The target is N-6 DNA methylase from Streptococcus.

Target sequence: MSEATEKNYFVIKDIFNVVRPNKRSSKKYLSGDVPFVSSGIFNNGVDSYKMPKNEEDIDKGNCISVSPLTGSTFYQSKDFLGRGGGGSSIILLYNDSLTENSGLYIATVIRCLLEQKYEYHDMGNSTDIKEEEILLPSIKTQKGIEPNWKYMESYIDNKKTIVNYKIELLSEI

Starting binder: DEKLEFLLDFFVLMNLFGKIAREKLGIKDTELIREAIEEFEREVYEAYKSRGGKALSEDELIEIIVKVFKKLKEKDEKEKQ

Every structure here, and every gain, loss or tie, is computed rather than measured.

## Candidate 1

Q: What do the binder swaps L8→F/L13→H/R34→K do?

A: Predicted binding hardly changes. In helix 1, the larger F8 keeps leucine's contacts and adds target Y155 and I156, while H13 still meets target V163. In helix 2, K34 mostly loses target Y49. Only an improvement is carried forward, so the starting design remains the incumbent.

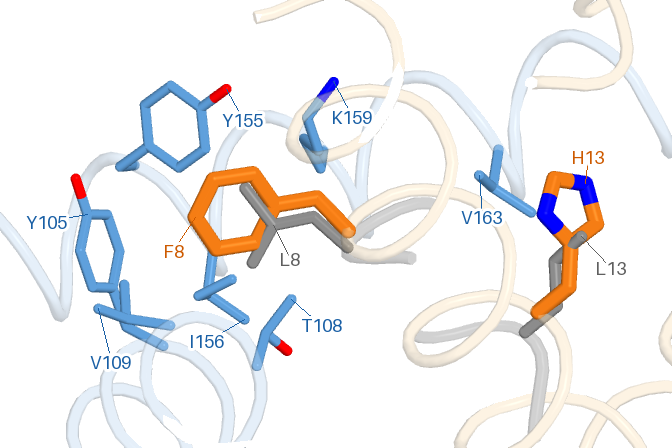
L8→F/L13→H near target Y105, T108 and V163, with old side chains gray, new ones orange and target residues blue. Here and below, any dashes link polar atoms that lie close in one sampled model; the description keeps to bonds found in a majority of the models.

## Candidate 2

Q: How does E58→Y/V66→L fare in helix 3?

A: It ties as a predicted binder. Y58 trades a salt bridge with target K166 for a hydrogen bond to target K159's backbone and contact with I162. L66 adds target I167 alongside L170. Gains and losses may cancel.

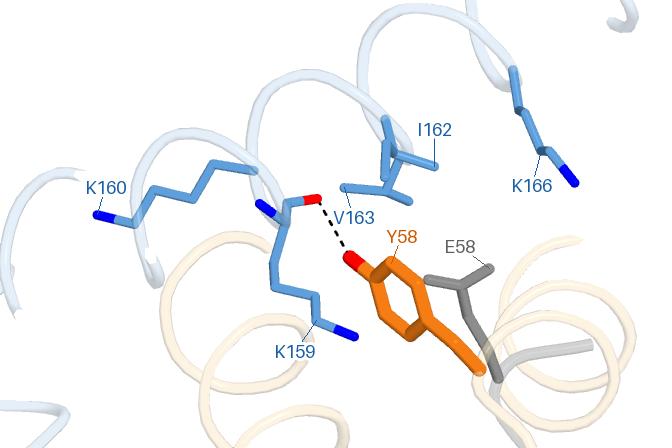
E58→Y with target K159, I162 and K166.

## Candidate 3

Q: What about K3→Y/L7→Q, early in helix 1?

A: This is a better predicted binder and becomes the incumbent. Both positions still touch target C112, and Y3 adds a hydrogen bond to target E115. Tyrosine's broad ring and hydroxyl plausibly suit this partly polar patch, though neither swap is tested alone.

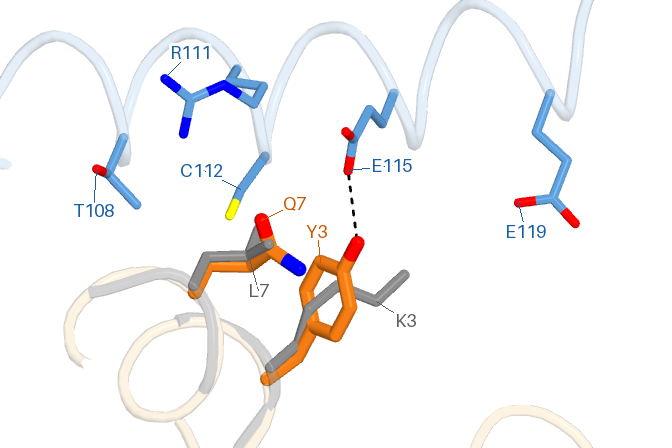
K3→Y/L7→Q with target C112 and E115.

## Candidate 4

Q: Where does F11→L/V12→A/K70→W lead?

A: To a far poorer predicted binder. L11 leaves target F74 and R111 for L104, and A12 largely loses valine's contacts with target I156, K159 and K160. W70 finds no lasting partner. Shrinking neighboring hydrophobic residues probably leaves helix 1 underpacked.

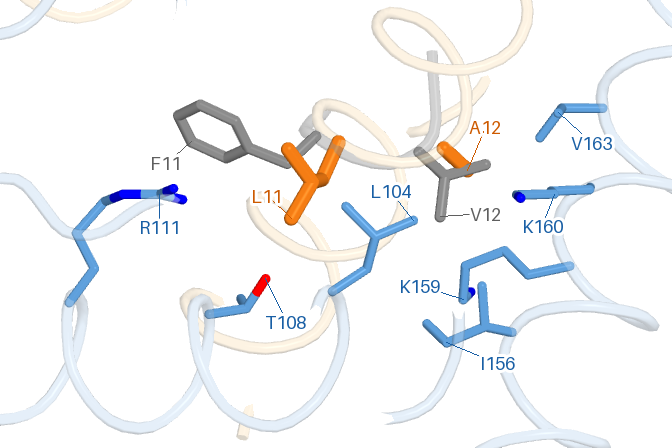
F11→L/V12→A with target L104, R111, I156 and K160.

## Candidate 5

Q: What follows from R34→Y/E41→G/V66→L?

A: The result is a poorer predicted binder, although Y34 gains a hydrogen bond to target Y49. G41 loses glutamate's bond to the backbone of target N43 and most contact with F42. Glycine also destabilizes helices, making it a likelier cause than L66, seen earlier in a tie.

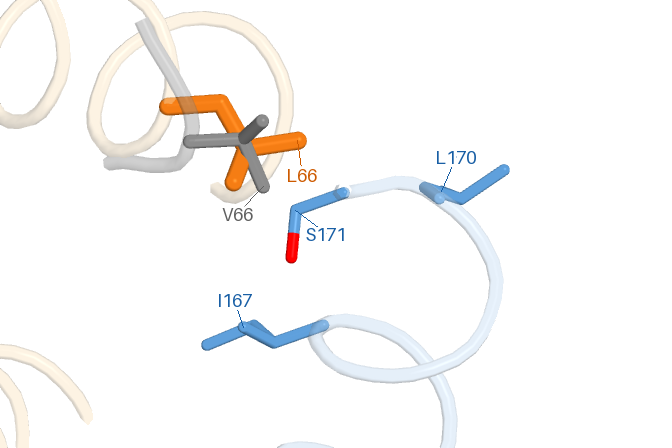
V66→L with target I167, L170 and S171.

## Candidate 6

Q: How does E5→P/E58→M/F69→L compare?

A: Predicted binding is about level. P5 gives up a hydrogen bond to target Y155 and a salt bridge with K159, M58 loses the bridge to target K166, and L69 leaves target I167. The contacts do not explain why this costs so little.

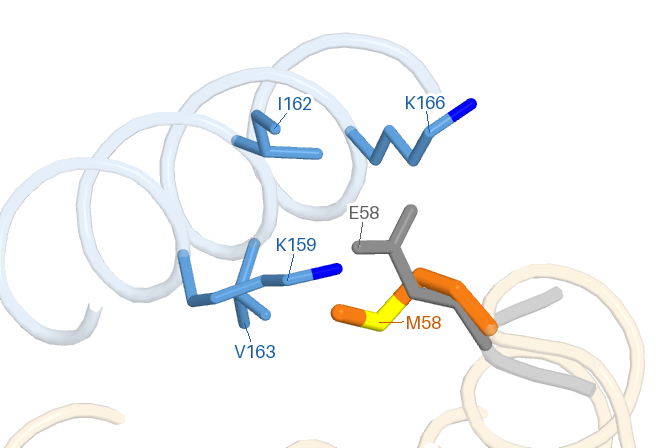
E58→M with target V163 and K166.

## Candidate 7

Q: What happens with L4→H/R34→L/E41→D?

A: It is a much poorer predicted binder, and it sits differently on the target. H4 loses leucine's hold on target T108 and V109, L34 moves from target Y49 to F42, and the shorter D41 makes no lasting contact. Anchors in both helices may have failed together.

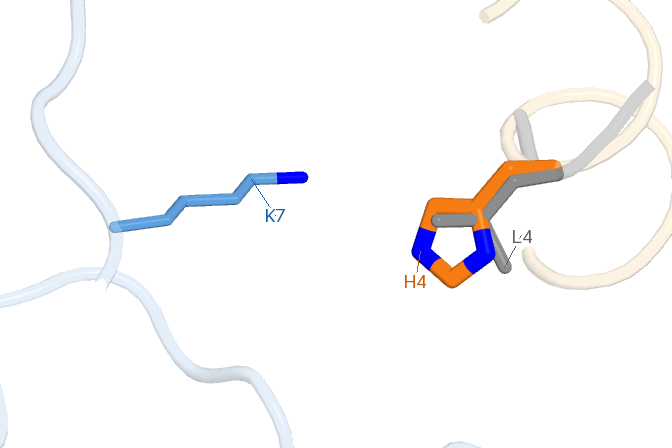
L4→H near target K7, with the old binder laid onto the new pose.

## Candidate 8

Q: And L4→E/R34→G/I62→R?

A: This makes a far poorer predicted binder. E4 leaves target T108 and V109 for C112, G34 loses target Y49, and R62 exchanges target V163 and K166 for L170. Charges probably fit badly where leucine and isoleucine supplied nonpolar packing, though glycine may contribute.

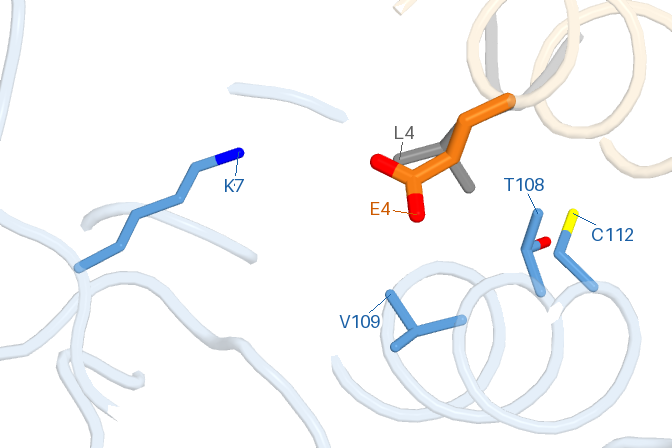
L4→E with target T108, V109 and C112.

## Candidate 9

Q: What does E5→P/D9→E/I62→T bring?

A: A much poorer predicted binder. E9 loses aspartate's salt bridge with target K159, and T62 hydrogen-bonds to target K166 but gives up V163. P5 was tolerated earlier, so suspicion falls on the other swaps, or on losing the bridges from positions 5 and 9 together.

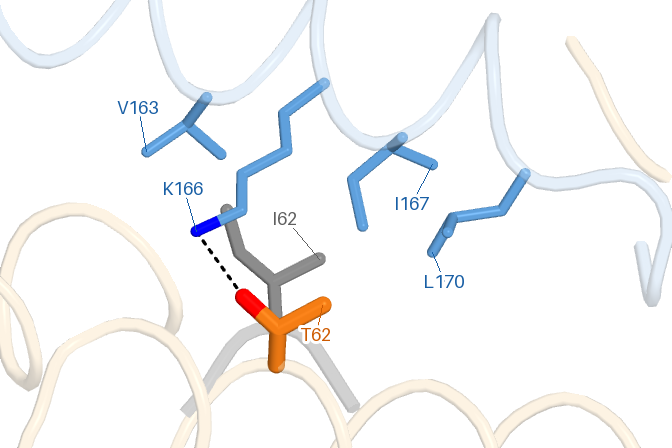
I62→T with target V163 and K166.

## Candidate 10

Q: How does K24→H/E41→M turn out?

A: The candidate is a poorer predicted binder. H24, late in helix 1, still touches target E168 but forms no salt bridge. M41 keeps target F42 but cannot hydrogen-bond to N43 as glutamate does. Either polar loss could matter.

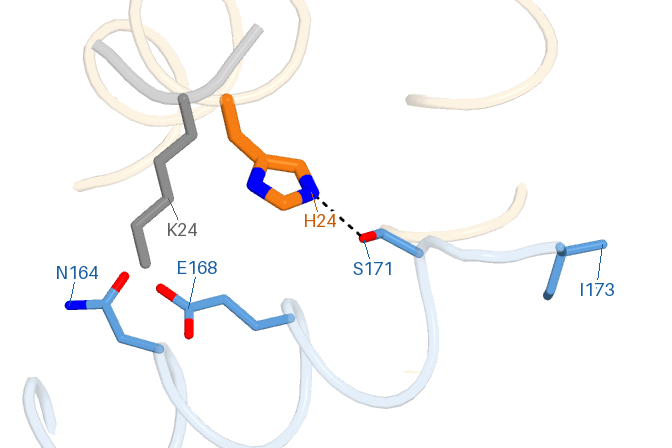
K24→H with target E168 and I173.

## Candidate 11

Q: What is the effect of D9→N/N15→A?

A: As a predicted binder, it matches the incumbent. N9 replaces the salt bridge to target K159 with a hydrogen bond. A15 keeps target L104 but drops hydrogen bonds to E100 and K160, which therefore seem dispensable.

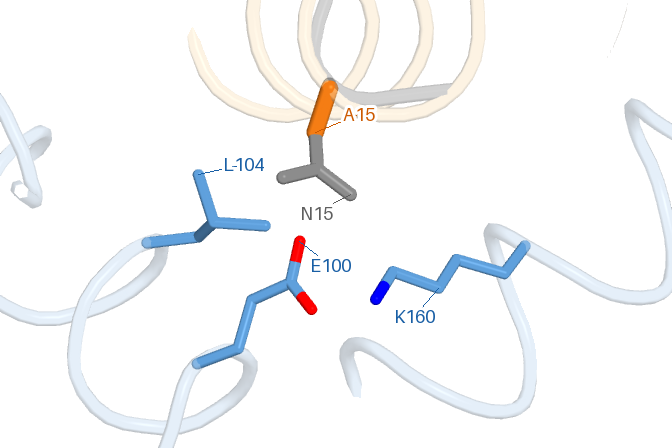
N15→A with target E100, L104 and K160.

## Candidate 12

Q: What comes of N15→A/E38→L/E58→Q?

A: A better predicted binder, which takes over as incumbent. In helix 2, L38 reaches target N43 where glutamate had no lasting contact. Q58 lies against target K166, hydrogen-bonding in place of the salt bridge. Since A15 previously appeared in a tie, added packing at 38 or 58 is the likelier source.

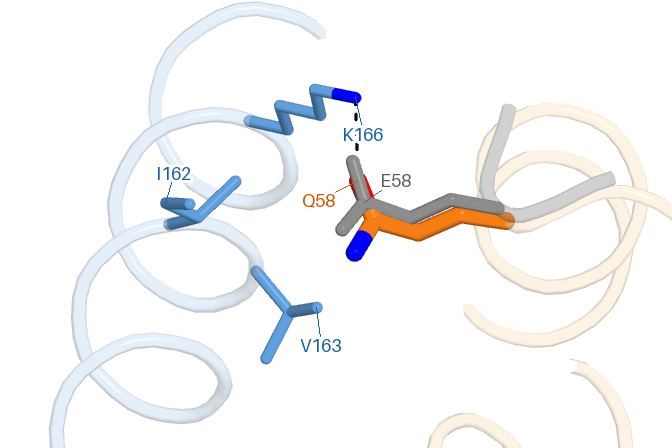
E58→Q with target V163 and K166.

## Candidate 13

Q: Does I27→V/I37→A/Y45→E matter?

A: Predicted binding stays much the same. Loop position 27 and helix 2 position 37 have no regular target contact before or after. E45 only grazes target F42, suggesting that tyrosine's contact there is optional.

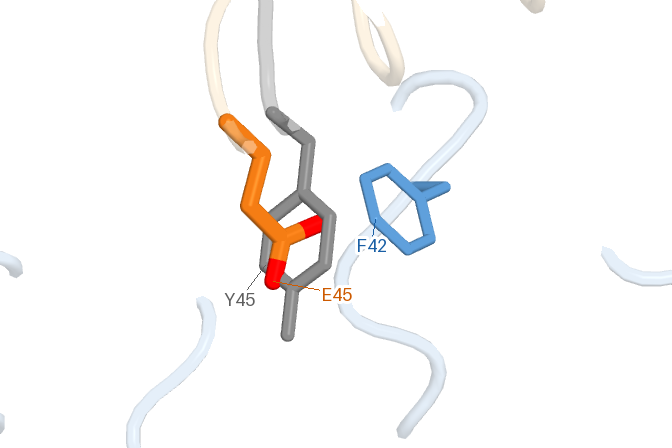
Y45→E with target F42.

## Candidate 14

Q: What do we get from L4→V/I20→V?

A: An equivalent predicted binder. V4 touches target C112 instead of T108 and V109, while position 20 remains marginal. E4 made a similar move in a losing candidate, so staying nonpolar may count for more than the exact partners.

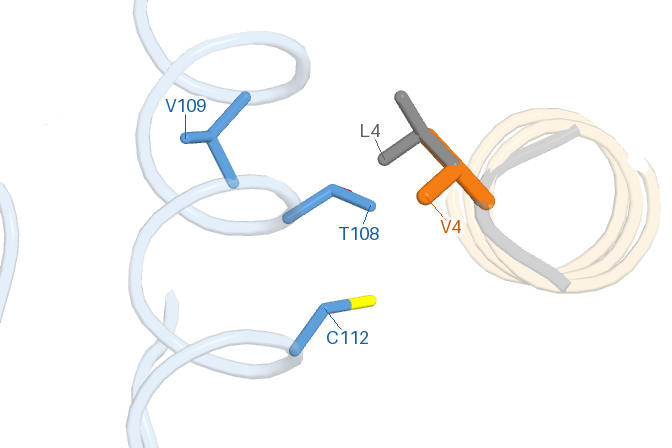
L4→V with target T108, V109 and C112.

## Candidate 15

Q: How about D9→E/L13→P/E41→L?

A: This is a far poorer predicted binder, with no reliable placement on the target, so its contacts cannot be read. The old residues met target K159, V163, F42 and N43. Proline could disrupt the middle of helix 1, but the other swaps are also suspect.

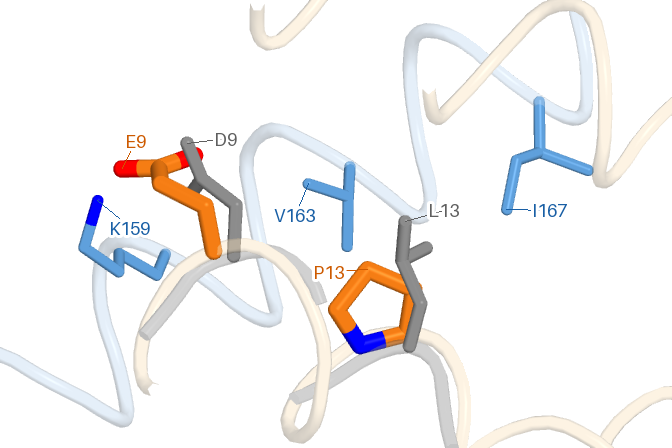
D9→E/L13→P laid onto the earlier design's pose, with target K159 and V163.

## Candidate 16

Q: Where does L13→I/L16→K/E41→S land?

A: It is a poorer predicted binder. I13 keeps target V163, but K16 puts a positive charge beside target K160, and the short S41 loses target F42 and N43. Repulsion, a loosened helix 2, or both could be responsible.

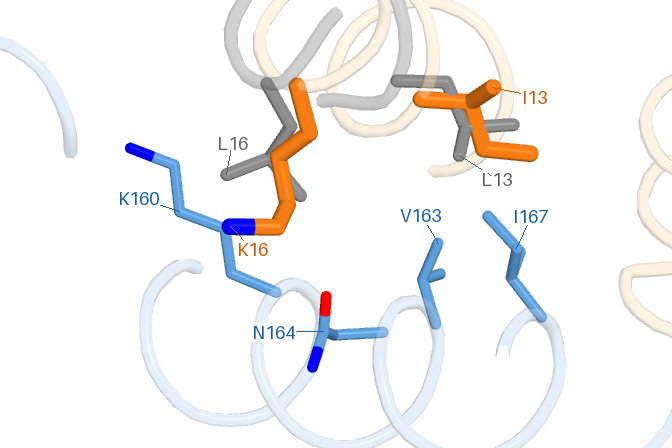
L13→I/L16→K with target K160, V163 and N164.

## Candidate 17

Q: What does L8→Q/Y45→E do?

A: It yields a much poorer predicted binder that settles in a different position. Leucine rested against target Y105, T108 and K159, whereas polar Q8 makes only faint contacts. Because E45 was tolerated earlier, losing hydrophobic packing at position 8 is the probable cause.

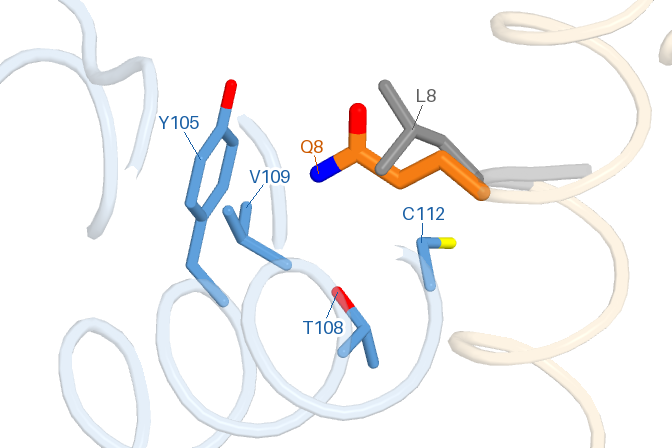
L8→Q near target Y105 and T108, with the old binder laid onto the new pose.

## Candidate 18

Q: What results from D9→N/D29→N?

A: Predicted binding is essentially unchanged. N9 again hydrogen-bonds to target K159, suggesting that charge is unnecessary here. Loop position 29 stays off the interface.

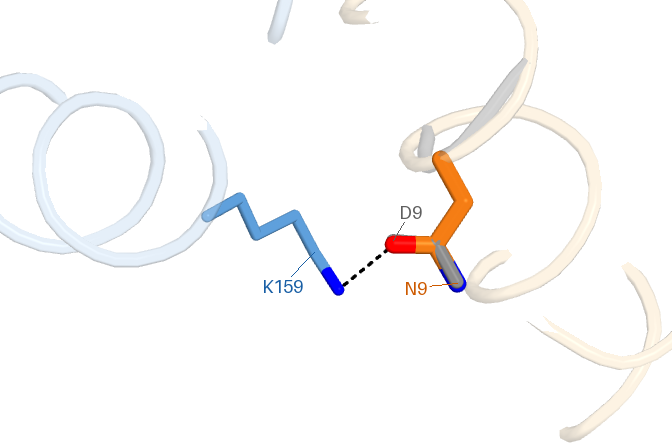
D9→N with target K159.

## What this target wants

The best design is candidate 12, a better predicted binder than the start, carrying K3→Y/L7→Q/N15→A/E38→L/E58→Q.

Final binder: DEYLEFQLDFFVLMALFGKIAREKLGIKDTELIREAILEFEREVYEAYKSRGGKALSQDELIEIIVKVFKKLKEKDEKEKQ

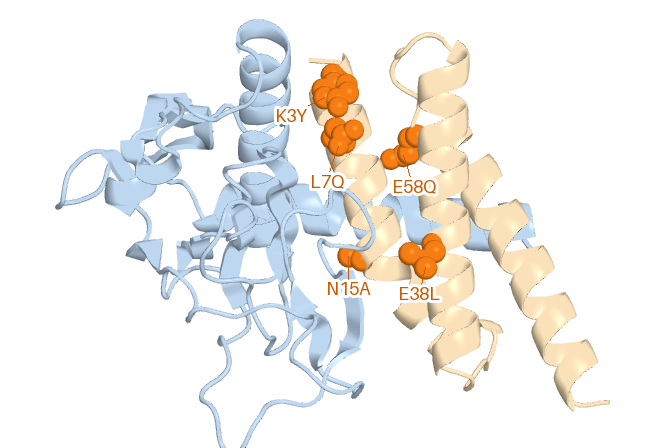
The final complex, with the target pale blue, the binder pale orange and changed side chains as orange spheres.

The predictions favor a hydrophobic face on binder helix 1: leucine or valine at 4, leucine or phenylalanine at 8, and F11, V12 and L16 retained. These cover the target around Y105, T108, F74, I156 and K160. At its edges, they favor Y3 reaching target E115, paired with Q7, along with aspartate or asparagine at 9 for target K159, and K24 for target E168.

In helix 2, they favor L38 and E41 at the target's F42–N43 loop; every candidate replacing E41 loses, though always with other swaps. In helix 3, they favor hydrophobic I62 against target V163 and I167, with Q58 beside target K166. Binder positions 15, 45 and 58 appear adaptable.

The predictions argue against polar or charged residues at 4, 8, 16 and 62, shrinking 11 and 12 together, glutamate at 9, and glycine or proline in mid-helix. Since the swaps came in groups, these position-by-position preferences remain inferences.